The target is bacterial Recombinase A.

Target sequence: MNNTMRAHLRLKTGLDFSETPPQRDRTRKGLGLSLSELTGRLTELSGQGSHANLTLACDLVFDAQREGETAAWITGKESSFYPPDAAERGIDLSALAVVRCPDRRDHARVADRLARSGAFGLLIVDLGAKGDVSPPLQSHLAGLARMHHMAVVFLTEKADDAPSLGSLVSLRGRTSSRREETGRFICSFKAVKDKRRAPGWVLEGMYHGTPGLC
Starting binder sequence: FGENDKLFVELNYDPKSGDRAVTFGAVDKEGEITSETVPYEDNEEMVEILAEGAKKYPDISIGKLLASFVSLD

Modelled complex:
């Protein structure tokens, strides 16, 4: 049997993916962490407990799609990308490339493959609490980020004093969230490492709706 | 599916053969998910289709890209 026959499977879904839904109001404001600040670098968003990693990652995906860039989201079994939450943030789910990797060693490998294409302006790599990226792969991803003018963003769950993924992470932000009132949250980002300017700067914003993004 | 449903697609990248599938789903206005999975054989081929297809066909959805590859019409 030749290679052209092996990948073809018949699909019966009844779903029509042919058109993007009408755009909702895309003037929603986030913390102010723009995609352009992350372009060409490796960024780590880290937190523990009530963190805002998924919320900020969704803000970045929204920015990417608004600017005409394609985003990919690589996640594991235990991390909780949840389509309804992302849709409420205004993300066009039909335009988001989502890859789920049960084995935590596959995240960086998939990210490398997607990065090599140059098709993505943003890669979200959700490593969770236990994921890691080898120094050689970090070096390669940093080079691809520069070459393709793309943002590569790792999501990690770790204590504030835990080390960054590695020396090639050029921005690391601590994320947090807290409930202010029913249906409202304050999300925060503090730069704890930044190779482009002095660390310690803080962004904060109010968000509505979905606790599951925390 | 309702007219306002939000369509999504997910590639389950699993070297183990039993879990290799594309999930096609919809989120309704209440936030409820309906989905179906379609198995595939080659992890590396599906990742390449995603990467190169997003580059070649920026005007079609990711769901349409993957659906057209995993089915024969």
């Amino acid at each position: 049997m030749n290679n052209t026959m092996r990948a073809h499977l018949r699909l019966k879904t009844g779903l029509d993916f042919s058109e993007t839904p009408p755009q909702r109001d895309r003037t929603r404001k986030g913390l102010g962490l723009s995609l352009s600040e992350l372009t060409g670098r490796l960024t780590e968003l880290s937190g523990q407990g009530s963190h805002a990693n998924l919320t900020l990652a969704c803000d970045l995906v929204f920015d990417a799609q608004r600017e005409g860039e394609t985003a990919a989201w690589i996640t594991g079994k235990e991390s909780s990308f949840y389509p309804p939450d992302a849709a409420e943030r205004g993300i066009d789910l039909s335009a988001l490339a989502v890859v789920r990797c049960p084995d935590r060693r596959d995240h960086a490998r998939v990210a490398d493959r997607l990065a090599r294409s140059g098709a993505f302006g943003l890669l979200i790599v959700d490593l969770g609490a236990k994921g890691d990226v080898s120094p050689p792969l970090q070096s390669h991803l940093a080079g691809l980020a520069r070459m393709h003018h793309m943002a590569v963003v790792f999501l990690t769950e770790k204590a504030d004093d835990a080390p960054s993924l590695g020396s090639l992470v050029s921005l690391r932000g601590r994320t947090s969230s807290r409930r202010e009132e029913t249906g409202r949250f304050i999300c925060s980002f503090k730069a704890v490492k930044d190779k482009r300017r002095a660390p310690g700067w803080v962004l904060e914003g109010m968000y509505h709706g979905t606790p599951g993004l925390c | 599916f309702g007219e306002n449903d939000k369509l999504f697609v997910e590639l389950n990248y699993d070297p183990k053969s039993g879990d290799r599938a594309v999930t096609f789903g919809a989120v309704d206005k209440e936030g409820e998910i309906t989905s179906e999975t379609v198995p595939y054989e080659d992890n590396e081929e599906m990742v390449e289709i995603l990467a190169e297809g997003a580059k070649k066909y920026p005007d079609i959805s990711i769901g349409k890209l993957l659906a057209s590859f995993v089915s024969l019409d």

Every structure and every change in binding described here is computed; none has been measured.

### Trial 1: alanine in place of Tyr13, asparagine in place of Asp42

The starting design is the first current lead. Its Tyr13 lies on strand 1, where its backbone hydrogen-bonds with the backbone of the target's Arg100 and its side chain packs against the target's Cys101, Asp106 and Val110. The binder's Asp42, in a loop, has no lasting contact with the target.

Computationally, the binder carrying both mutations binds far less favorably than the current lead, which is kept. The model cannot place this variant reliably on the target, so there are no new contacts to read. Alanine is much smaller than tyrosine and has no ring, which probably leaves the packing unfilled, although the trial does not separate the two mutations.

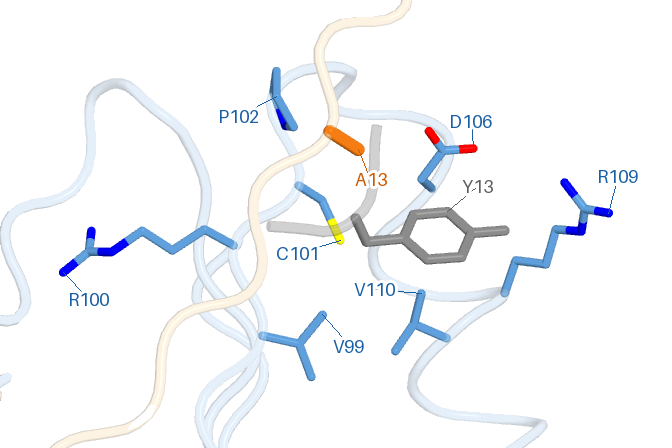
Alanine in place of Tyr13, laid onto the earlier design's pose, with the old side chain in gray, the new one in orange and the target's residues, among them Arg100, Asp106 and Val110, in blue. In every panel, a dashed line is a polar contact in that particular model; the text follows the consensus of the predictions, so the two can differ.

### Trial 2: leucine in place of Tyr13, lysine in place of Glu44

Tyr13 is changed again, with the contacts just described. The second mutation falls on helix 1, where the binder's Glu44 forms salt bridges with the target's Arg109 and Arg113.

The pair is expected to weaken binding severely, and the current lead stays as it was. Again the model gives no dependable placement. Leucine is greasy but not aromatic, and lysine brings a positive charge towards two arginines; either change could be responsible, and the trial cannot say which.

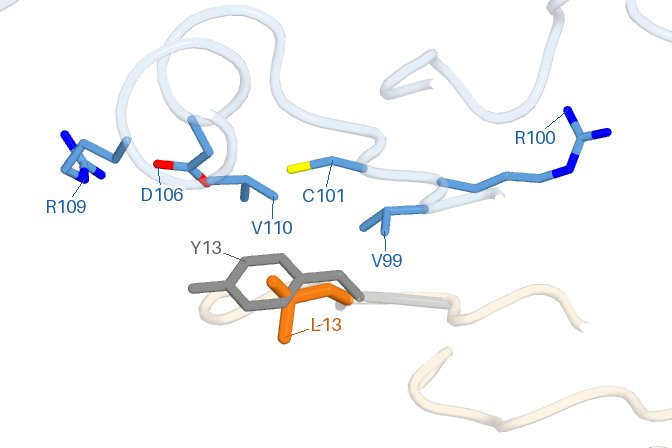
Leucine in place of Tyr13, with the target's Arg100, Cys101, Asp106, Arg109 and Val110 among the residues drawn.

### Trial 3: alanine in place of Lys29, histidine in place of Phe69

The binder's Lys29 sits in a loop and Phe69 on helix 2. Neither has a steady contact with the target in the current lead.

Once this variant is considered, binding of the binder to the target is expected to increase relative to the current lead, and both mutations are carried forward. Ala29 and His69 do not settle against the target either, but the predicted pose shifts. The contacts do not explain the gain, and it cannot be assigned to one mutation.

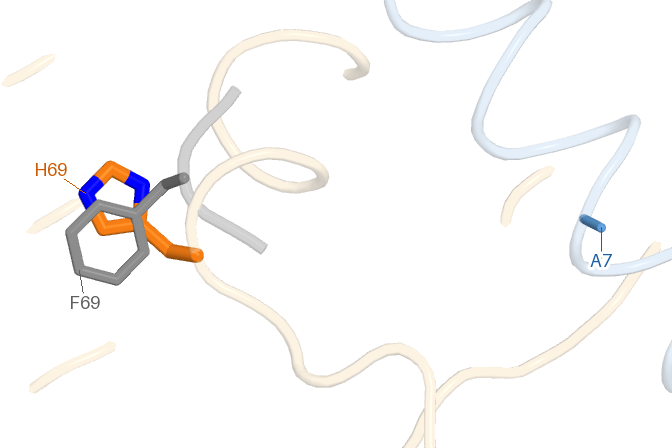
Histidine in place of Phe69, with the target's Ala7 drawn.

### Trial 4: leucine in place of Gly63, asparagine in place of Ser71

The binder's Gly63, on helix 2, only grazes the target's Ser94. Ser71, in a loop near the binder's end, has no steady contact.

For this variant, predicted affinity for the target rises relative to the current lead, and the pair is carried forward. Leu63 itself touches nothing lasting, and Asn71 comes only lightly against the target's Arg113. The pose moves, however: the backbones of the binder's Asp59 and Ser61 now hydrogen-bond to Ser94, while Val47 and Leu50, on helix 1, lose their packing on the target. The new hydrogen bonds may outweigh that loss, but neither mutation can be credited alone.

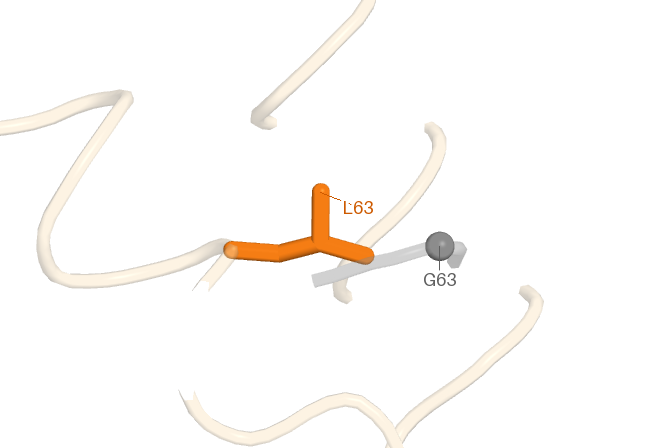
Leucine in place of Gly63, with the old binder laid onto the new pose and no target residue close enough to be drawn.

### Trial 5: phenylalanine in place of Tyr13

In the current lead, Tyr13 keeps its backbone pairing with the target's Arg100 and its packing on Cys101, Asp106 and Val110, and it also hydrogen-bonds to Arg109. This mutation removes only the hydroxyl group.

Predicted binding with phenylalanine holds, so the current lead is unchanged. Phe13 retains the backbone pairing and the packing on Val110 but loses the other contacts. The aromatic ring therefore seems to matter more here than the hydroxyl.

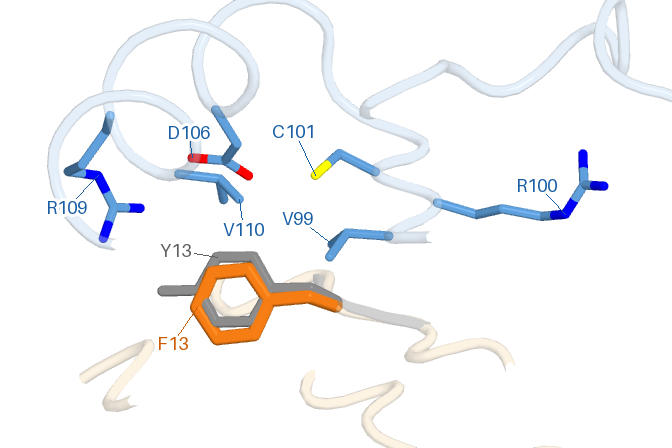
Phenylalanine in place of Tyr13, with the target's Arg100, Cys101, Asp106, Arg109 and Val110 among the residues drawn.

### Trial 6: alanine in place of Asp19

The binder's Asp19, on strand 2, forms a salt bridge with the target's Lys77.

Computationally, the binder carrying alanine binds comparably to the current lead, which stands. Ala19 has no steady contact, so the salt bridge is simply lost. It probably adds little, perhaps because pairing the charges costs them their contact with water.

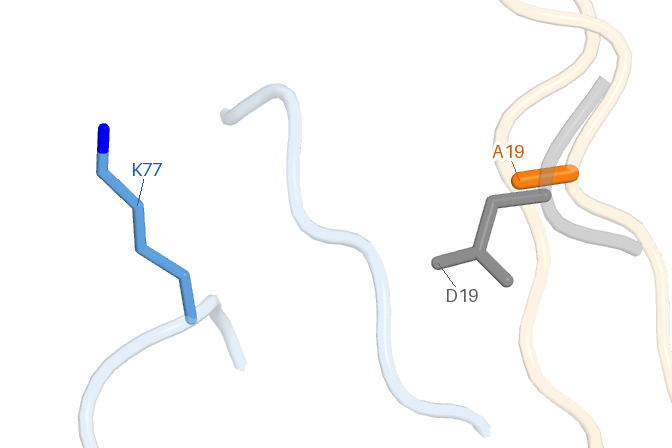
Alanine in place of Asp19, with the target's Lys77 drawn.

### Trial 7: proline in place of Lys16, glutamine in place of Gly31

The binder's Lys16, in a loop, forms a salt bridge with the target's Asp103 but also lies near the like-charged Arg105. Gly31, on strand 3, makes only slight contact with the target's Tyr82 and Pro84.

The pair is expected to leave binding as it is, and the current lead stays. Pro16 packs on the target's Pro102, and the side chain of Gln31 hydrogen-bonds to the backbone of Pro84 while packing on it. The pose shifts, and the binder's Glu48 gains a salt bridge with Arg113, but the hydrogen bonds from Asp59 and Ser61 to Ser94 disappear. Gains and losses may roughly cancel.

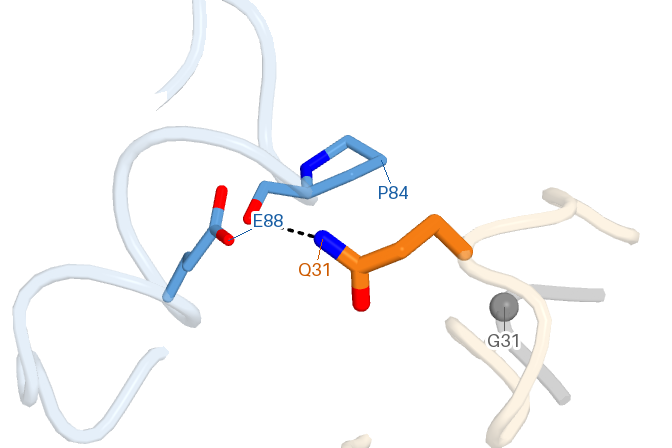
Glutamine in place of Gly31, with the old binder laid onto the new pose and the target's Pro84 and Glu88 drawn.

### Trial 8: lysine in place of Glu10, histidine in place of Leu66

The binder's Glu10, on strand 1, packs against the target's Val98 and Arg100 and forms a salt bridge with Arg100. Leu66, on helix 2, lightly meets Ala97 and Phe120.

Once this variant is considered, binding to the target is expected to decrease sharply relative to the current lead, which is kept. The model finds no reliable placement. Lysine would set a positive charge against Arg100 where a negative one had been, a likely cause, though the change at Leu66 may contribute.

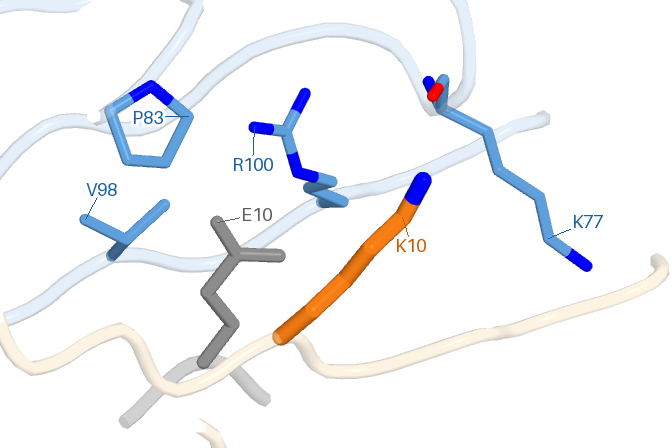
Lysine in place of Glu10, laid onto the earlier design's pose, with the target's Lys77, Pro83, Val98 and Arg100 drawn.

### Trial 9: glutamine in place of Asn43, lysine in place of His69

The binder's Asn43, on helix 1, has no steady contact. His69, on helix 2, now packs on the target's Ala119.

For this variant, predicted affinity for the target falls relative to the current lead, which remains in place. Neither Gln43 nor Lys69 makes a lasting contact. The pose shifts, bringing the binder's Phe1 and Leu7 towards the target's His8, and the hydrogen bonds from Asp59 and Ser61 to Ser94 are lost. Losing those bonds and the packing on Ala119 may explain the predicted drop, but the two mutations are not separated.

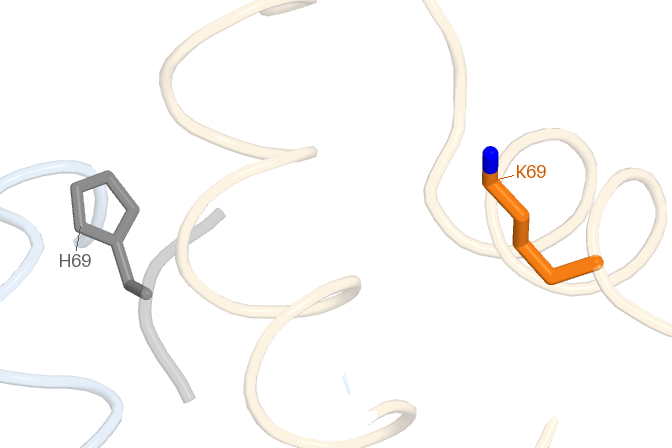
Lysine in place of His69, with the old binder laid onto the new pose and no target residue close enough to be drawn.

### Trial 10: leucine in place of Phe8

The binder's Phe8, on strand 1, packs on the target's Pro83 and Leu93.

Predicted binding with leucine holds, and the current lead is unchanged. Leu8 packs on the same two residues. A greasy side chain seems to be enough here, with no clear need for a ring.

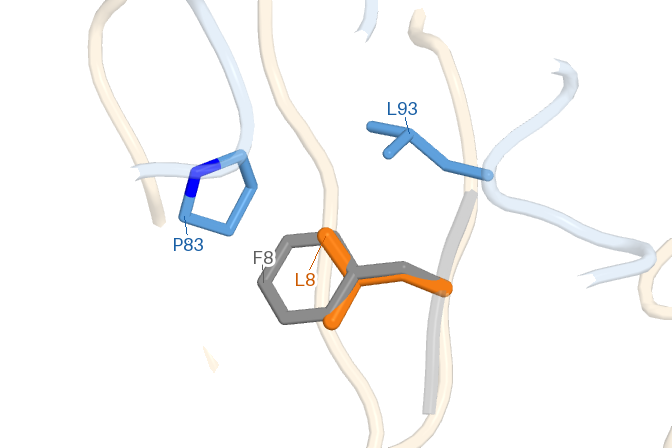
Leucine in place of Phe8, with the target's Pro83 and Leu93 drawn.

### Trial 11: methionine in place of Tyr13, glutamate in place of Asp73

Tyr13 has the contacts given in Trial 5. The binder's Asp73, in the loop at the end of the chain, makes a backbone hydrogen bond to the target's Arg113.

Computationally, the binder carrying both mutations binds far less favorably than the current lead, which is retained. Met13 keeps the backbone pairing with Arg100 and packs on Val99 and Val110, while Glu73 only brushes Arg113. Methionine is greasy but lacks an aromatic ring, which may be the main fault; the lost hydrogen bond at position 73 could also count.

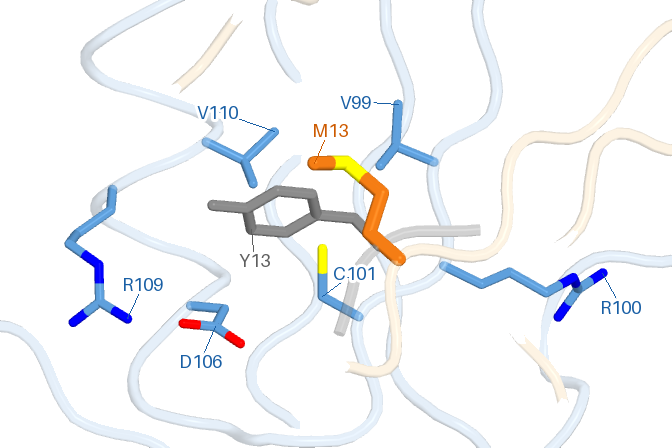
Methionine in place of Tyr13, with the target's Val99, Arg100, Cys101, Asp106, Arg109 and Val110 drawn.

### Trial 12: valine in place of Ile33

The binder's Ile33, on strand 3, packs on the target's Tyr82 and Pro84.

Valine is expected to leave binding as it is, so the current lead stands. Val33 packs on the same pair. The slightly smaller greasy side chain appears to serve equally well.

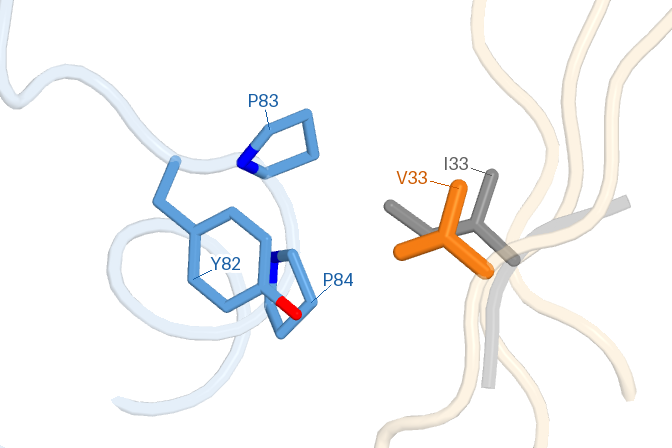
Valine in place of Ile33, with the target's Tyr82, Pro83 and Pro84 drawn.

### Trial 13: isoleucine in place of Lys6, arginine in place of Lys16

The binder's Lys6, on strand 1, lies lightly against the target's Ala87 and Leu93. Lys16 still pairs with Asp103 and sits near Arg105.

Once this variant is considered, binding to the target is expected to stay level with the current lead, which is kept. Ile6 packs on Arg24, Ala87 and Leu93. Arg16 forms salt bridges with Asp103 and Asp106 but lies close to Arg105 and Arg109. Attraction and repulsion around Arg16 may offset each other, though the pose also shifts.

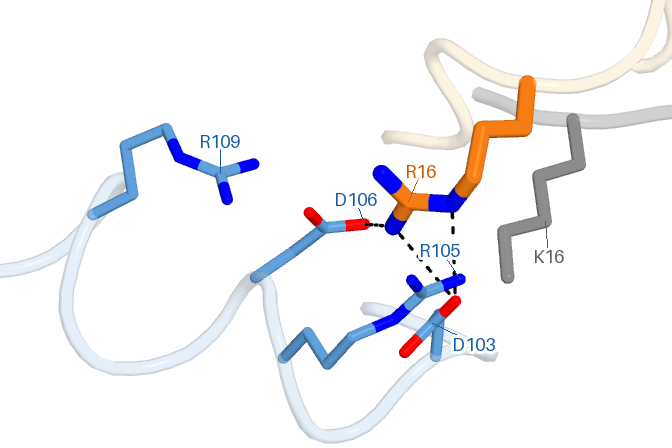
Arginine in place of Lys16, with the old binder laid onto the new pose and the target's Asp103, Arg105, Asp106 and Arg109 drawn.

### Trial 14: serine in place of Lys16

This mutation changes position 16 alone, removing the side chain that pairs with the target's Asp103 and crowds Arg105.

For the serine variant, predicted affinity for the target rises relative to the current lead, and the mutation is carried forward. Ser16 makes only slight contact with Asp103. Elsewhere, the backbone of the binder's Asn71 gains a hydrogen bond to Arg113, while Tyr13 loses its packing on Asp106. Relief from the like charge of Arg105 may outweigh the lost salt bridge.

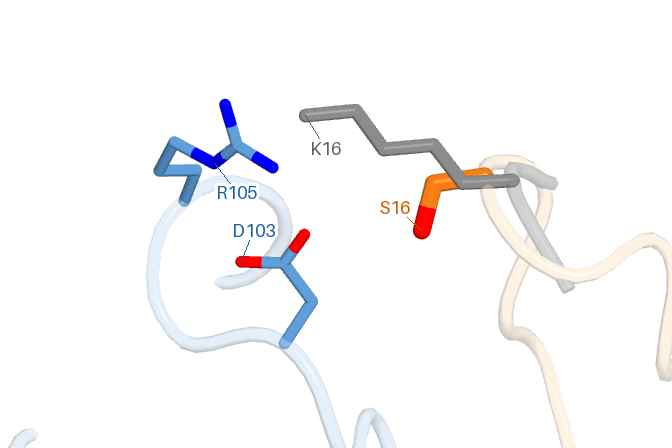
Serine in place of Lys16, with the target's Asp103 and Arg105 drawn.

### Trial 15: glutamate in place of Asp14

The binder's Asp14, on strand 1, packs on the target's Pro102 and lies near two like charges, Asp103 and Asp106.

Predicted binding with glutamate holds, and the current lead is unchanged. Glu14 packs on Pro102 and Asp103 and remains close to the charge of Asp103. The negative charge is kept, which may be why little changes.

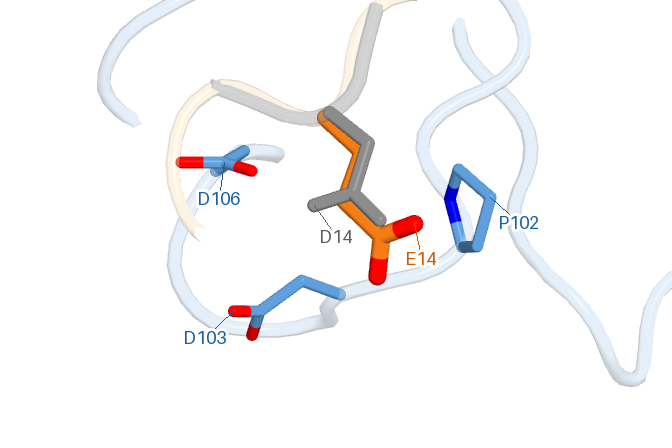
Glutamate in place of Asp14, with the target's Pro102, Asp103 and Asp106 drawn.

### Trial 16: lysine in place of Glu41, serine in place of Asn71

The binder's Glu41, in a loop, has no steady contact. The backbone of Asn71 hydrogen-bonds to the target's Arg113.

Computationally, the binder carrying both mutations binds comparably to the current lead, which stays. Lys41 remains without contact, Ser71 only grazes Arg113, and His69 loses its packing on Ala119. The contacts do not explain why the predicted result stays level despite these losses.

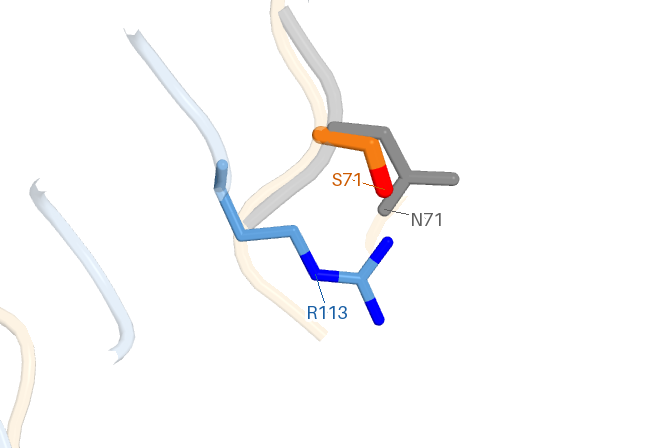
Serine in place of Asn71, with the target's Arg113 drawn.

### Trial 17: proline in place of Glu3

The binder's Glu3, in the loop before strand 1, has no steady contact with the target.

Proline is expected to leave binding as it is, and the current lead stands. Pro3 makes no lasting contact either, in keeping with a position that plays little direct part in the interface.

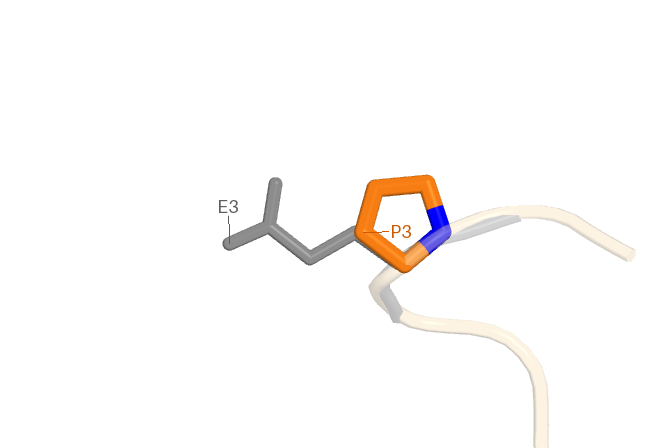
Proline in place of Glu3, with the old binder laid onto the new pose and no target residue close enough to be drawn.

### Trial 18: phenylalanine in place of Leu11, valine in place of Ile62

The binder's Leu11, on strand 1, pairs by its backbone with the target's Val98 and Arg100 and packs on Val99. Ile62, on helix 2, pairs by its backbone with Ser94 and packs on Ser94, Ala95, Leu96 and Ala97.

Once this variant is considered, binding to the target is expected to stay level with the current lead, which is kept. Phe11 repeats the contacts of Leu11. Val62 keeps the pairing but packs only on Ser94 and Ala95, while the binder's Leu66 gains packing on Ala97 and Phe120. All the side chains exchanged are greasy, which probably limits the effect.

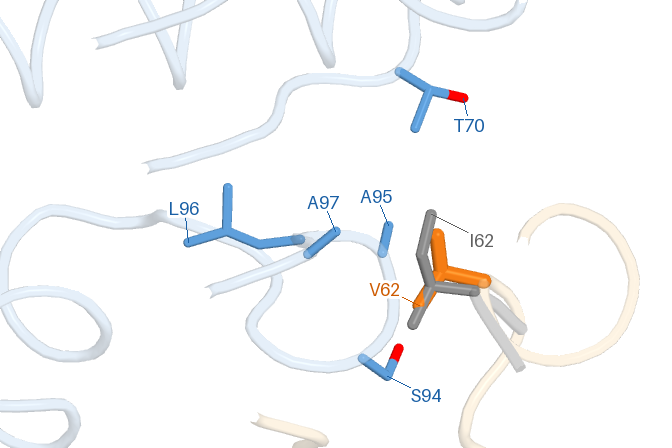
Valine in place of Ile62, with the target's Thr70, Ser94, Ala95, Leu96 and Ala97 drawn.

### The overall best design

The best design is the lead from Trial 14: the starting binder with serine at position 16, alanine at 29, leucine at 63, histidine at 69 and asparagine at 71. It is predicted to bind far better than the starting design.

Final binder sequence: FGENDKLFVELNYDPSSGDRAVTFGAVDAEGEITSETVPYEDNEEMVEILAEGAKKYPDISILKLLASHVNLD

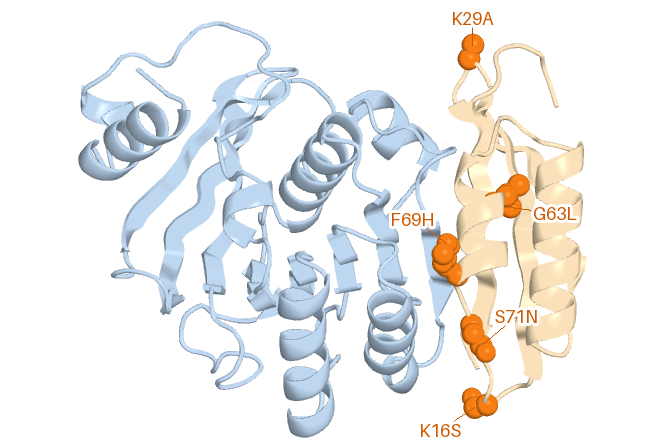
The whole final complex, with the target in pale blue, the binder in pale orange and the side chains that differ from the start shown as orange spheres.

### What this target wants from a binder

The predictions favor a binder whose strand 1 pairs with the target's strand, with the backbones of Leu7, Leu11 and Tyr13 meeting Ser94, Val98 and Arg100. Position 13 appears to need an aromatic side chain: phenylalanine matches tyrosine, whereas alanine, leucine and methionine are all predicted to fare far worse, though each came with a second mutation. Position 10 favors a negative charge facing Arg100, with the same caution.

Greasy side chains suit positions 8, 33 and 62, where modest changes of size or shape are tolerated in the predictions. At the start of helix 2, hydrogen bonds to Ser94 go with the better designs, although some variants that lose them are predicted to hold level.

What to avoid is added positive charge near the target's arginines, at positions 10 and perhaps 44. At position 16, small uncharged serine is predicted to beat lysine, while arginine and proline, each tested with another mutation, give no predicted gain. Lysine at position 69 is also best avoided, with less certainty. A salt bridge is not valuable in itself: the one at Asp19 can go at no predicted cost.